# Minibinder variants against a Yersinia DUF4232 protein

The target was the DUF4232 domain-containing protein from the Yersinia pseudotuberculosis complex.

Target sequence: MQRGCCFLRSTTTAGVALSVAMTLSASAWAISEQVTSARTVPDNDIVCHVAHLNARFDDKEGLFEGASQSGTLLILRNISARSCQVNAMPVVSFEGAGGQQLAVFRRVPRGMRQEPILSPVTVAAGAEVAVQLRWVAGDVFDGNNCVTPEKVVVTLLGGTLRLPFGRQMCAASGDTEFFSQAPVGPVTNEVQ

Starting minibinder: MKELLESYLEKIKSKLVEEAEELYEELFKKFKQMLGYGLLNDKEQDLFKKYFVEIDKVIKKKKQ

Folding the sequences together gives this model.
Amino acid sequence: MQRGCCFLRSTTTAGVALSVAMTLSASAWAISEQVTSARTVPDNDIVCHVAHLNARFDDKEGLFEGASQSGTLLILRNISARSCQVNAMPVVSFEGAGGQQLAVFRRVPRGMRQEPILSPVTVAAGAEVAVQLRWVAGDVFDGNNCVTPEKVVVTLLGGTLRLPFGRQMCAASGDTEFFSQAPVGPVTNEVQ
Amino acid sequence: MKELLESYLEKIKSKLVEEAEELYEELFKKFKQMLGYGLLNDKEQDLFKKYFVEIDKVIKKKKQ
């Protein structure tokens, strides 16, 4: 009968079970879908991640108001310390009450075989860029085809942004094209 | 592309409202991705928009 006296310098390393669940998104996707997904998520240092963007509307004190016309600048500020790029024509969509996607689409000029492919826009550190949005705010069409989306959703290569919207948009009866959108450009006081 | 859209519409018709809404959101996400990469011409965009209008009608009817 003898006491073992043991000085134990034991740091208990907590075993961390990493959830390895990764995965599965790739297996369900066709090859064409994987390409799209990869471009959305890759480690691209050049793409503006939405965590590095501040987004706001600026109505420019009524600059875009007309008879039944309305509009705004969607302003994106790069709040990071490095330049990054955004796609020149961000996908803008609209959500109603409860977050459902509304059938509210950008007007596409007719007669184009394809929309032009525009180069990405570089946003310097601390710089701002703008997207001009225009729409008809009153039912001048007599078609009872008006919506008031609760949110606008801006889909960028680096993720999505959601902003409160709450503005009436109208189109002709049966039409689903409710707004026009300029490509990303400088912040300006001009109506496009 | 029409075959894909018709398949989504037929699935949505056959589902309860919650799954129908999930399929609608899935299709809408695909549309936004294709738009963002410049993969859709004006006719292809019009085809999507036509089907979204029809799907919206179907889902609204399920909620009545």

All structures and effects on binding were predicted by computation rather than measured.

## Trial 1: E25Q

Glu25, on the binder's second helix, lay at the fringe of target Gly99, Gln100 and Gln101, and E25Q exchanged its carboxylate for a neutral amide. The mutation was computed to be strongly unfavorable relative to the starting design. Gln25 formed a hydrogen bond to the backbone of target Gly99, so the contacts alone did not explain the loss. The negative charge may have mattered, since the side chain's size hardly changed.

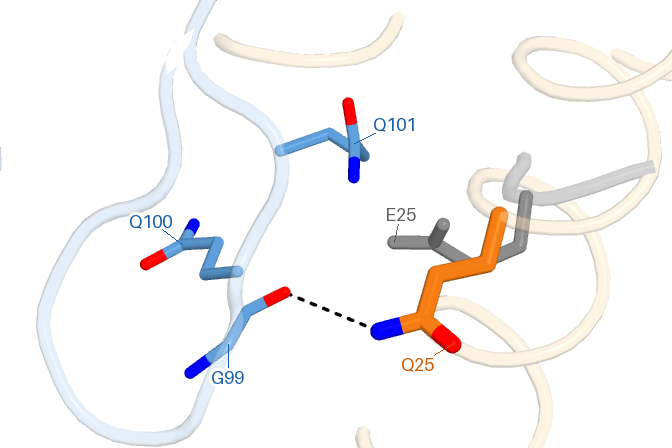
E25Q beside target Gly99, Gln100 and Gln101, with the old side chain in gray, the new one in orange and target residues in blue. The close-ups each come from a single predicted structure, whose polar contacts are dashed; the text counts only contacts that most of the models share.

## Trial 2: D42Q

D42Q put a longer, uncharged side chain on the binder's third helix, where Asp42 had only grazed target Val108, Met112 and Arg113. The variant underperformed the starting design in silico. Gln42 did rest against target Val108, but this modest contact apparently gave too little return for placing a flexible, polar group beside a hydrophobic one.

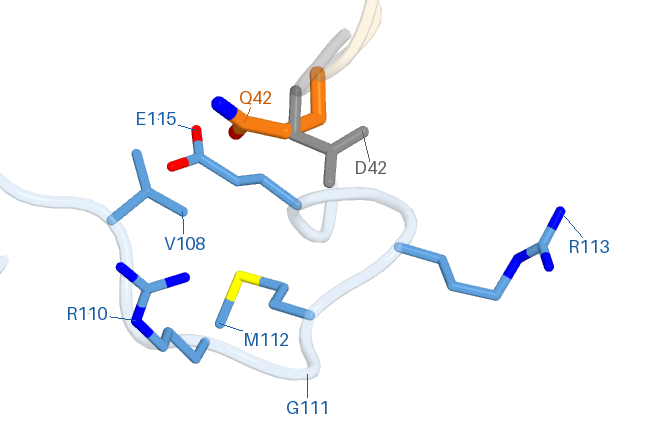
D42Q and the target loop that includes Val108, Met112 and Arg113.

## Trial 3: F28L

Phe28, on the binder's second helix, lay against target Gln101 and Phe105. F28L kept the position hydrophobic but removed the ring. This was computed to be highly unfavorable, and the binder could no longer be placed reliably on the target. Leucine probably could not replace the broad, flat surface that phenylalanine offered to the target's own aromatic ring.

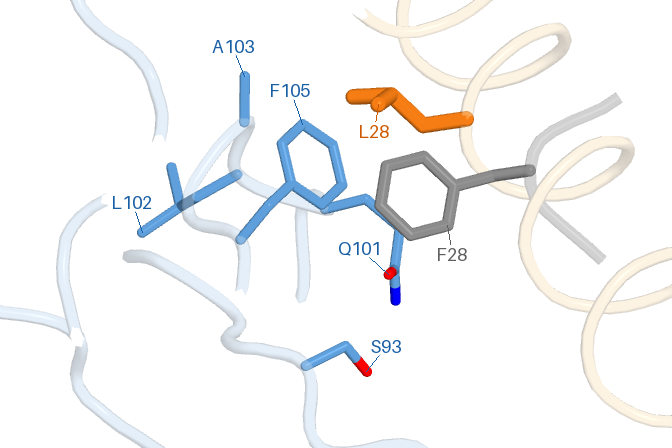
F28L with nearby target residues, including Gln101, Leu102 and Phe105.

## Trial 4: D46N

Binder Asp46, on the third helix, formed a salt bridge with target Arg110 while sitting near the like charge of target Glu177. D46N neutralized it with little change in shape. In silico, the variant underperformed the starting design. Asn46 lacked the salt bridge and made only a glancing contact with Glu177, suggesting that the lost attraction outweighed any relief from repulsion.

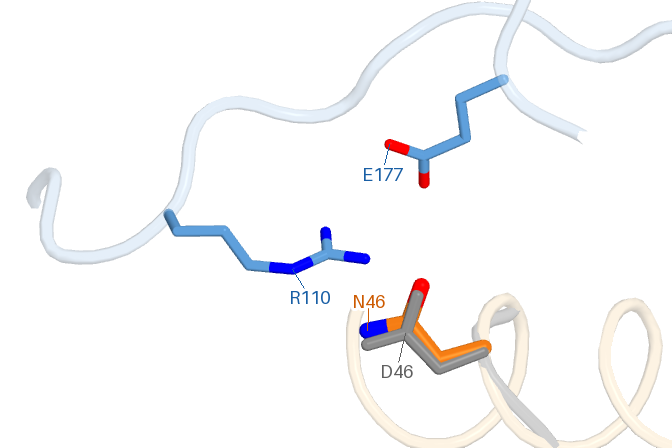
D46N near target Arg110 and Glu177, with the old binder superimposed on the new pose.

## Trial 5: K30Y

K30Y placed an aromatic ring on the binder's second helix, replacing a lysine that had no persistent contact with the target. The computed effect was strongly unfavorable, and the starting design remained the best design so far. No dependable binding arrangement emerged for the variant. The contacts offered no explanation, although an indirect effect on the binder's helices or surface charge was possible.

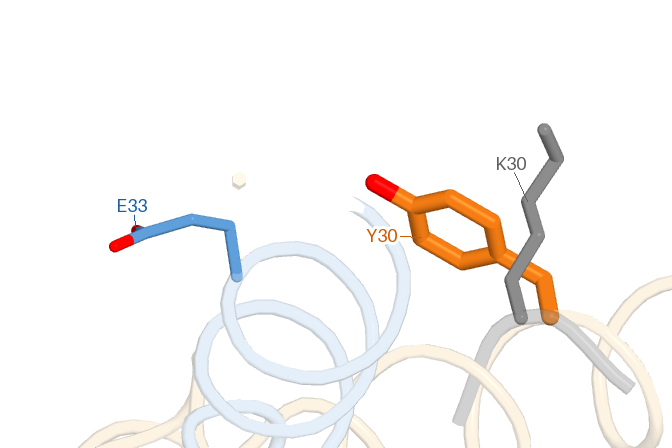
K30Y shown with target Glu33.

## Trial 6: Y24R

Tyr24, on the binder's second helix, leaned on target Gln101 and hydrogen-bonded to its backbone. Y24R substituted a long, flexible, positively charged side chain. The variant outperformed the starting design by a wide margin in silico and became the best design so far, so Y24R was carried forward.

Arg24 kept the backbone hydrogen bond without the tyrosine's packing, and binder Lys32 gained a hydrogen bond to target Gln101. Arginine may have satisfied the backbone while letting the helix settle into a better position along this target strand.

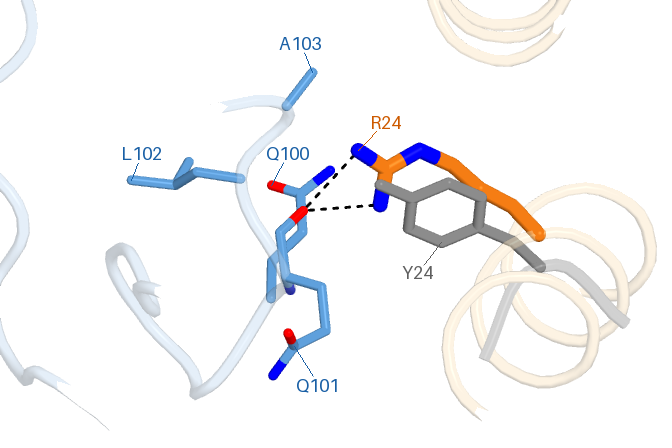
Y24R alongside target Gln100, Gln101, Leu102 and Ala103.

## Trial 7: F31R

F31R introduced arginine farther along the second helix, where binder Phe31 contacted target Phe105. Compared with the Y24R design, the mutation was computed to be unfavorable. Arg31 still lay against Phe105, but a charged, flexible side chain was probably a poorer partner for that nonpolar ring than another phenylalanine.

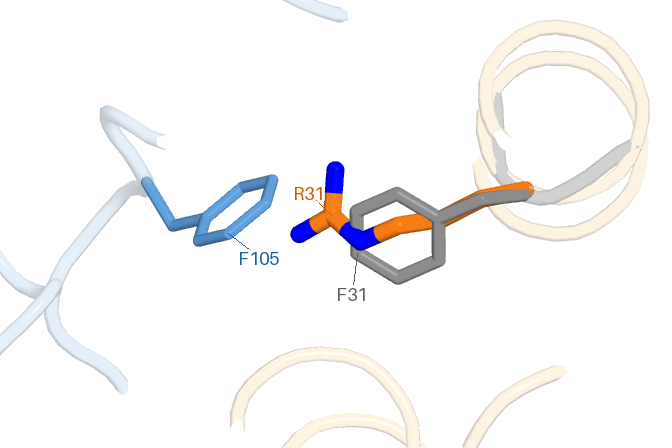
F31R next to target Phe105, with the old binder overlaid on the new pose.

## Trial 8: I12V

Ile12 belonged to the binder's first helix and had no lasting contact with the target. I12V shortened it by one carbon. The change was essentially neutral in silico and was not kept. Val12 also stayed out of the interface, consistent with a conservative substitution that left the binding surface undisturbed.

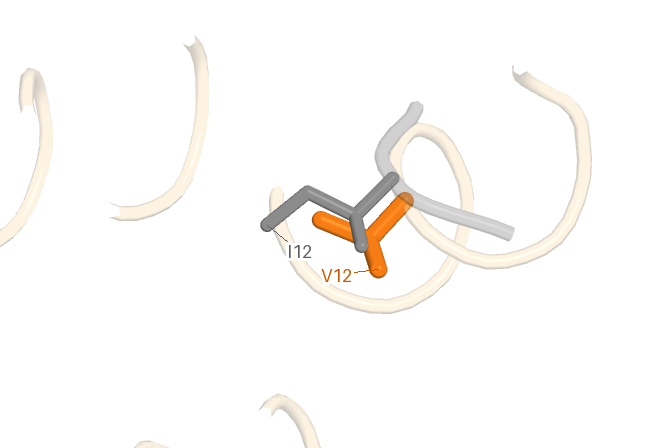
I12V on the binder, with no target residue near enough to be shown.

## Trial 9: L35Y

Leu35, on the binder's second helix, made a hydrophobic contact with Val91 in a target strand. L35Y replaced it with a larger, hydroxyl-bearing ring. The variant fell far short of the best design so far in silico.

Tyr35 retained the Val91 contact and added a hydrogen bond to target Arg106, but binder Lys32 lost its hydrogen bond to target Gln101. The bulkier ring may have shifted the helix, gaining a local interaction at the expense of the wider fit.

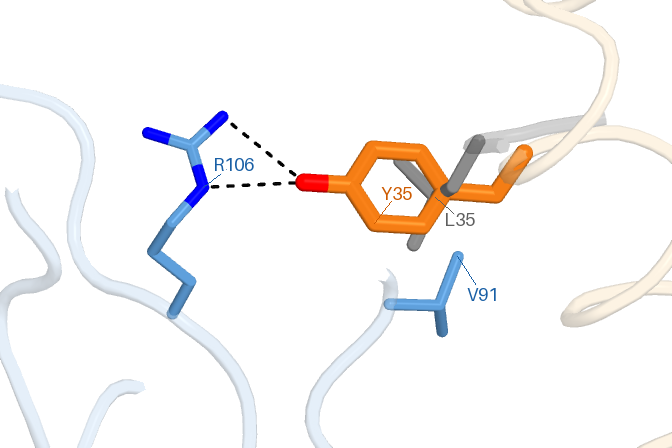
L35Y with target Val91 and Arg106.

## Trial 10: F28R

In the Y24R design, binder Phe28 nestled against target Gln101, Leu102 and Phe105. F28R brought a positive charge into this site. It was computed to be very unfavorable, and the prediction gave no trustworthy placement of the binder. Because both a smaller hydrophobic residue and a long charged one had fared poorly here, the site probably depended on the shape of the aromatic ring as well as its nonpolar character.

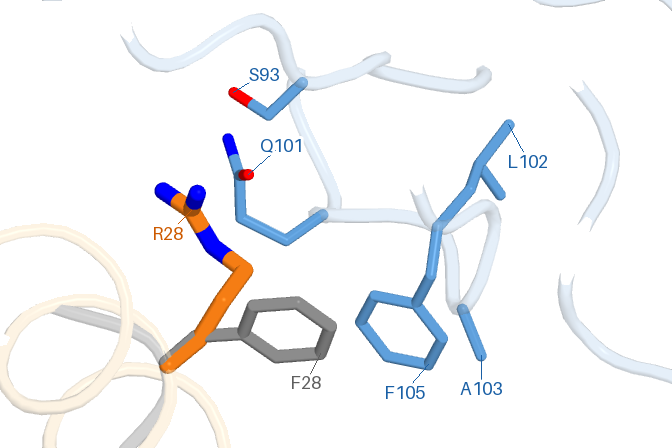
F28R near target Gln101, Leu102 and Phe105, with the variant superimposed on the earlier design's pose.

## Trial 11: N41T

Asn41, in the loop between the binder's second and third helices, touched target Gln114. N41T replaced it with a small, branched polar residue. The variant performed about as well in silico as the best design so far, which stayed unchanged. Thr41 had no consistent target contact, suggesting that the contact with Gln114 contributed little.

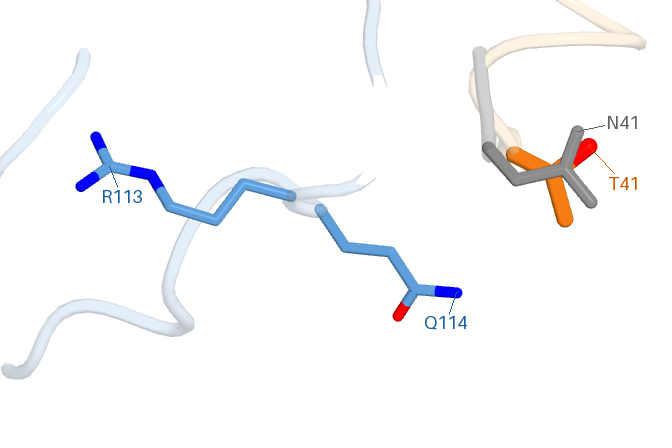
N41T beside target Arg113 and Gln114.

## Trial 12: K49F

Lys49, on the binder's third helix, lay along target Phe105 and Glu177, formed a salt bridge with that glutamate and hydrogen-bonded to the backbone of target Arg106. K49F swapped it for a nonpolar ring. The mutation proved strongly unfavorable in the computation, leaving the bound arrangement uncertain. Phenylalanine could in principle have paired with Phe105, but it could supply neither polar interaction, which likely accounted for the loss.

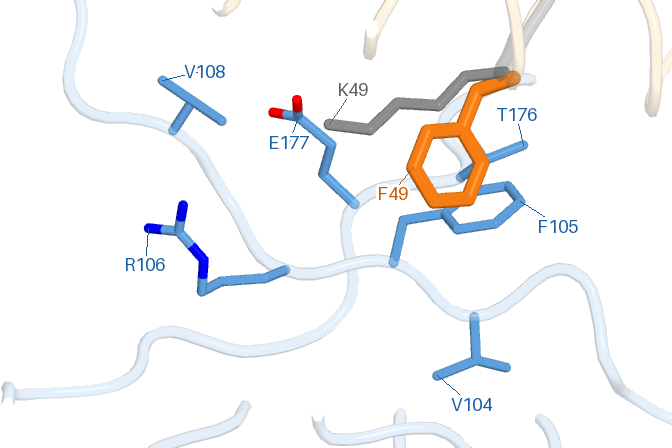
K49F among target Phe105, Arg106 and Glu177, with the variant overlaid on the earlier design's pose.

## Trial 13: D42Y

In the best design so far, binder Asp42 rested against target Val108. D42Y replaced the short acid with a large aromatic side chain. The variant outperformed the Y24R design in silico, making Y24R+D42Y the best design so far.

Tyr42 spread across target Val108, Pro109, Met112, Arg113, Gln114 and Glu115. It also hydrogen-bonded to Glu115, and its backbone formed a hydrogen bond with the backbone of Arg113. A broad ring with a polar tip seemed well suited to this loop of mixed nonpolar and polar residues. Glutamine had also removed the charge in trial 2, though without Y24R present, so the gain more likely came from filling the loop than from neutralization.

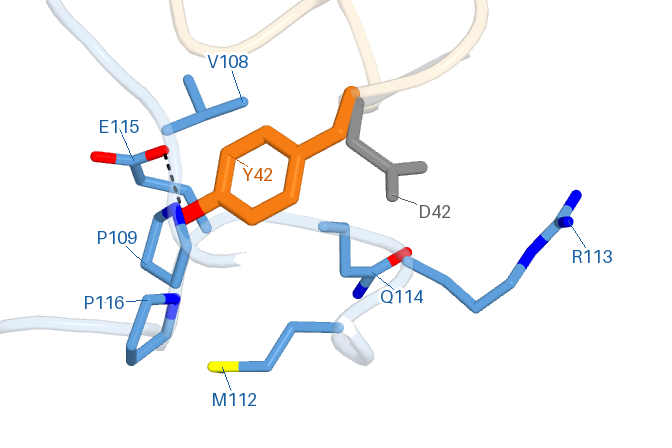
D42Y and the target loop containing Val108, Pro109, Met112, Arg113 and Glu115.

## Trial 14: K49V

With Tyr42 in place, binder Lys49 still contacted target Phe105, the Arg106 backbone and its salt-bridge partner Glu177. K49V substituted a short, branched hydrophobic residue. In silico, the variant greatly underperformed Y24R+D42Y, and no reliable complex was predicted. Large and small nonpolar replacements had now given similar results, pointing to a need for lysine's reach and charged tip. Valine's low helix propensity may have added to the cost.

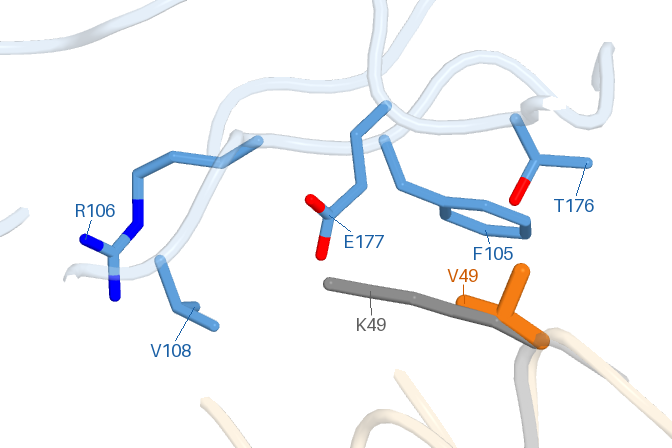
K49V near target Phe105, Arg106 and Glu177, with the variant placed on the earlier design's pose.

## Trial 15: L35V

L35V shortened the binder side chain that met target Val91 while keeping it aliphatic. The mutation was computed to be roughly neutral and was not carried forward. Val35 still reached Val91, while binder Asn41 lost its contact with target Gln114, which trial 11 had suggested was dispensable. Position 35 appeared to tolerate a smaller hydrophobic residue much more readily than a bulky tyrosine.

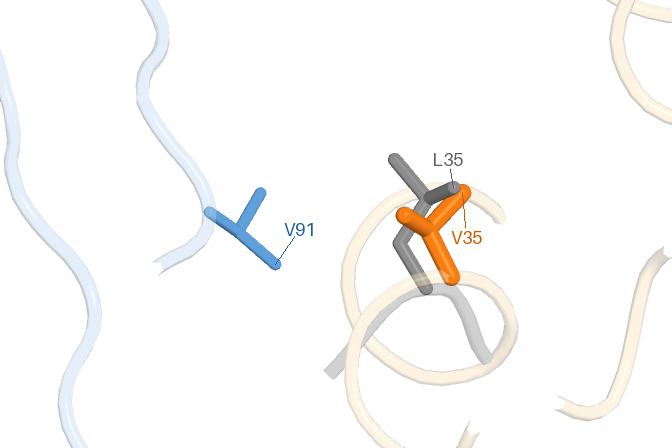
L35V next to target Val91.

## Final design: Y24R+D42Y

The best design overall carried Y24R+D42Y. It far outperformed the starting design in silico, and its interface was predicted with confidence.

Final sequence: MKELLESYLEKIKSKLVEEAEELREELFKKFKQMLGYGLLNYKEQDLFKKYFVEIDKVIKKKKQ

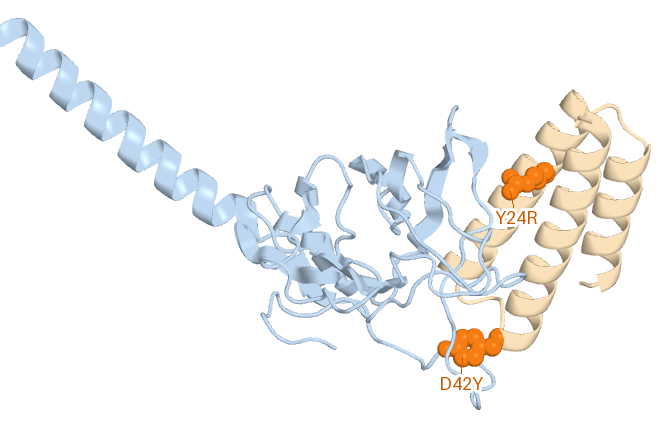
The whole final complex, with the target in pale blue, the binder in pale orange and the side chains changed by Y24R+D42Y as orange spheres.

## What the predictions favored

The predictions favored an aromatic cluster around target Phe105, formed by binder Phe28, Phe31 and Phe52. Phe28 was more sensitive than Phe31, while Phe52 was not varied. Beside this cluster, Lys49 combined a nonpolar stem against Phe105 with a charged tip that reached target Glu177 and the Arg106 backbone.

Around target Gln101, the preferred binder residues were long and polar. Arg24 and Glu25 hydrogen-bonded to its backbone in the final design, and Lys32 bonded to both Gln101 and target Ser93. Target Val91 was suited by a modest aliphatic residue at position 35, either leucine or valine. The target loop from Val108 to Glu115 favored tyrosine at position 42, which offered both broad packing and hydrogen bonding. Binder positions 12 and 41 tolerated the conservative changes tried.

The predictions argued against replacing the rings at binder positions 28 and 31, making position 49 nonpolar or crowding position 35 with tyrosine. They also disfavored amides in place of Glu25, Asp42 or Asp46, and tyrosine in place of Lys30, even though that lysine lay outside the interface. An added hydrogen bond was not enough to improve predicted binding, as E25Q and L35Y showed. The favored mutations extended the interface while preserving the aromatic cluster and its polar anchors.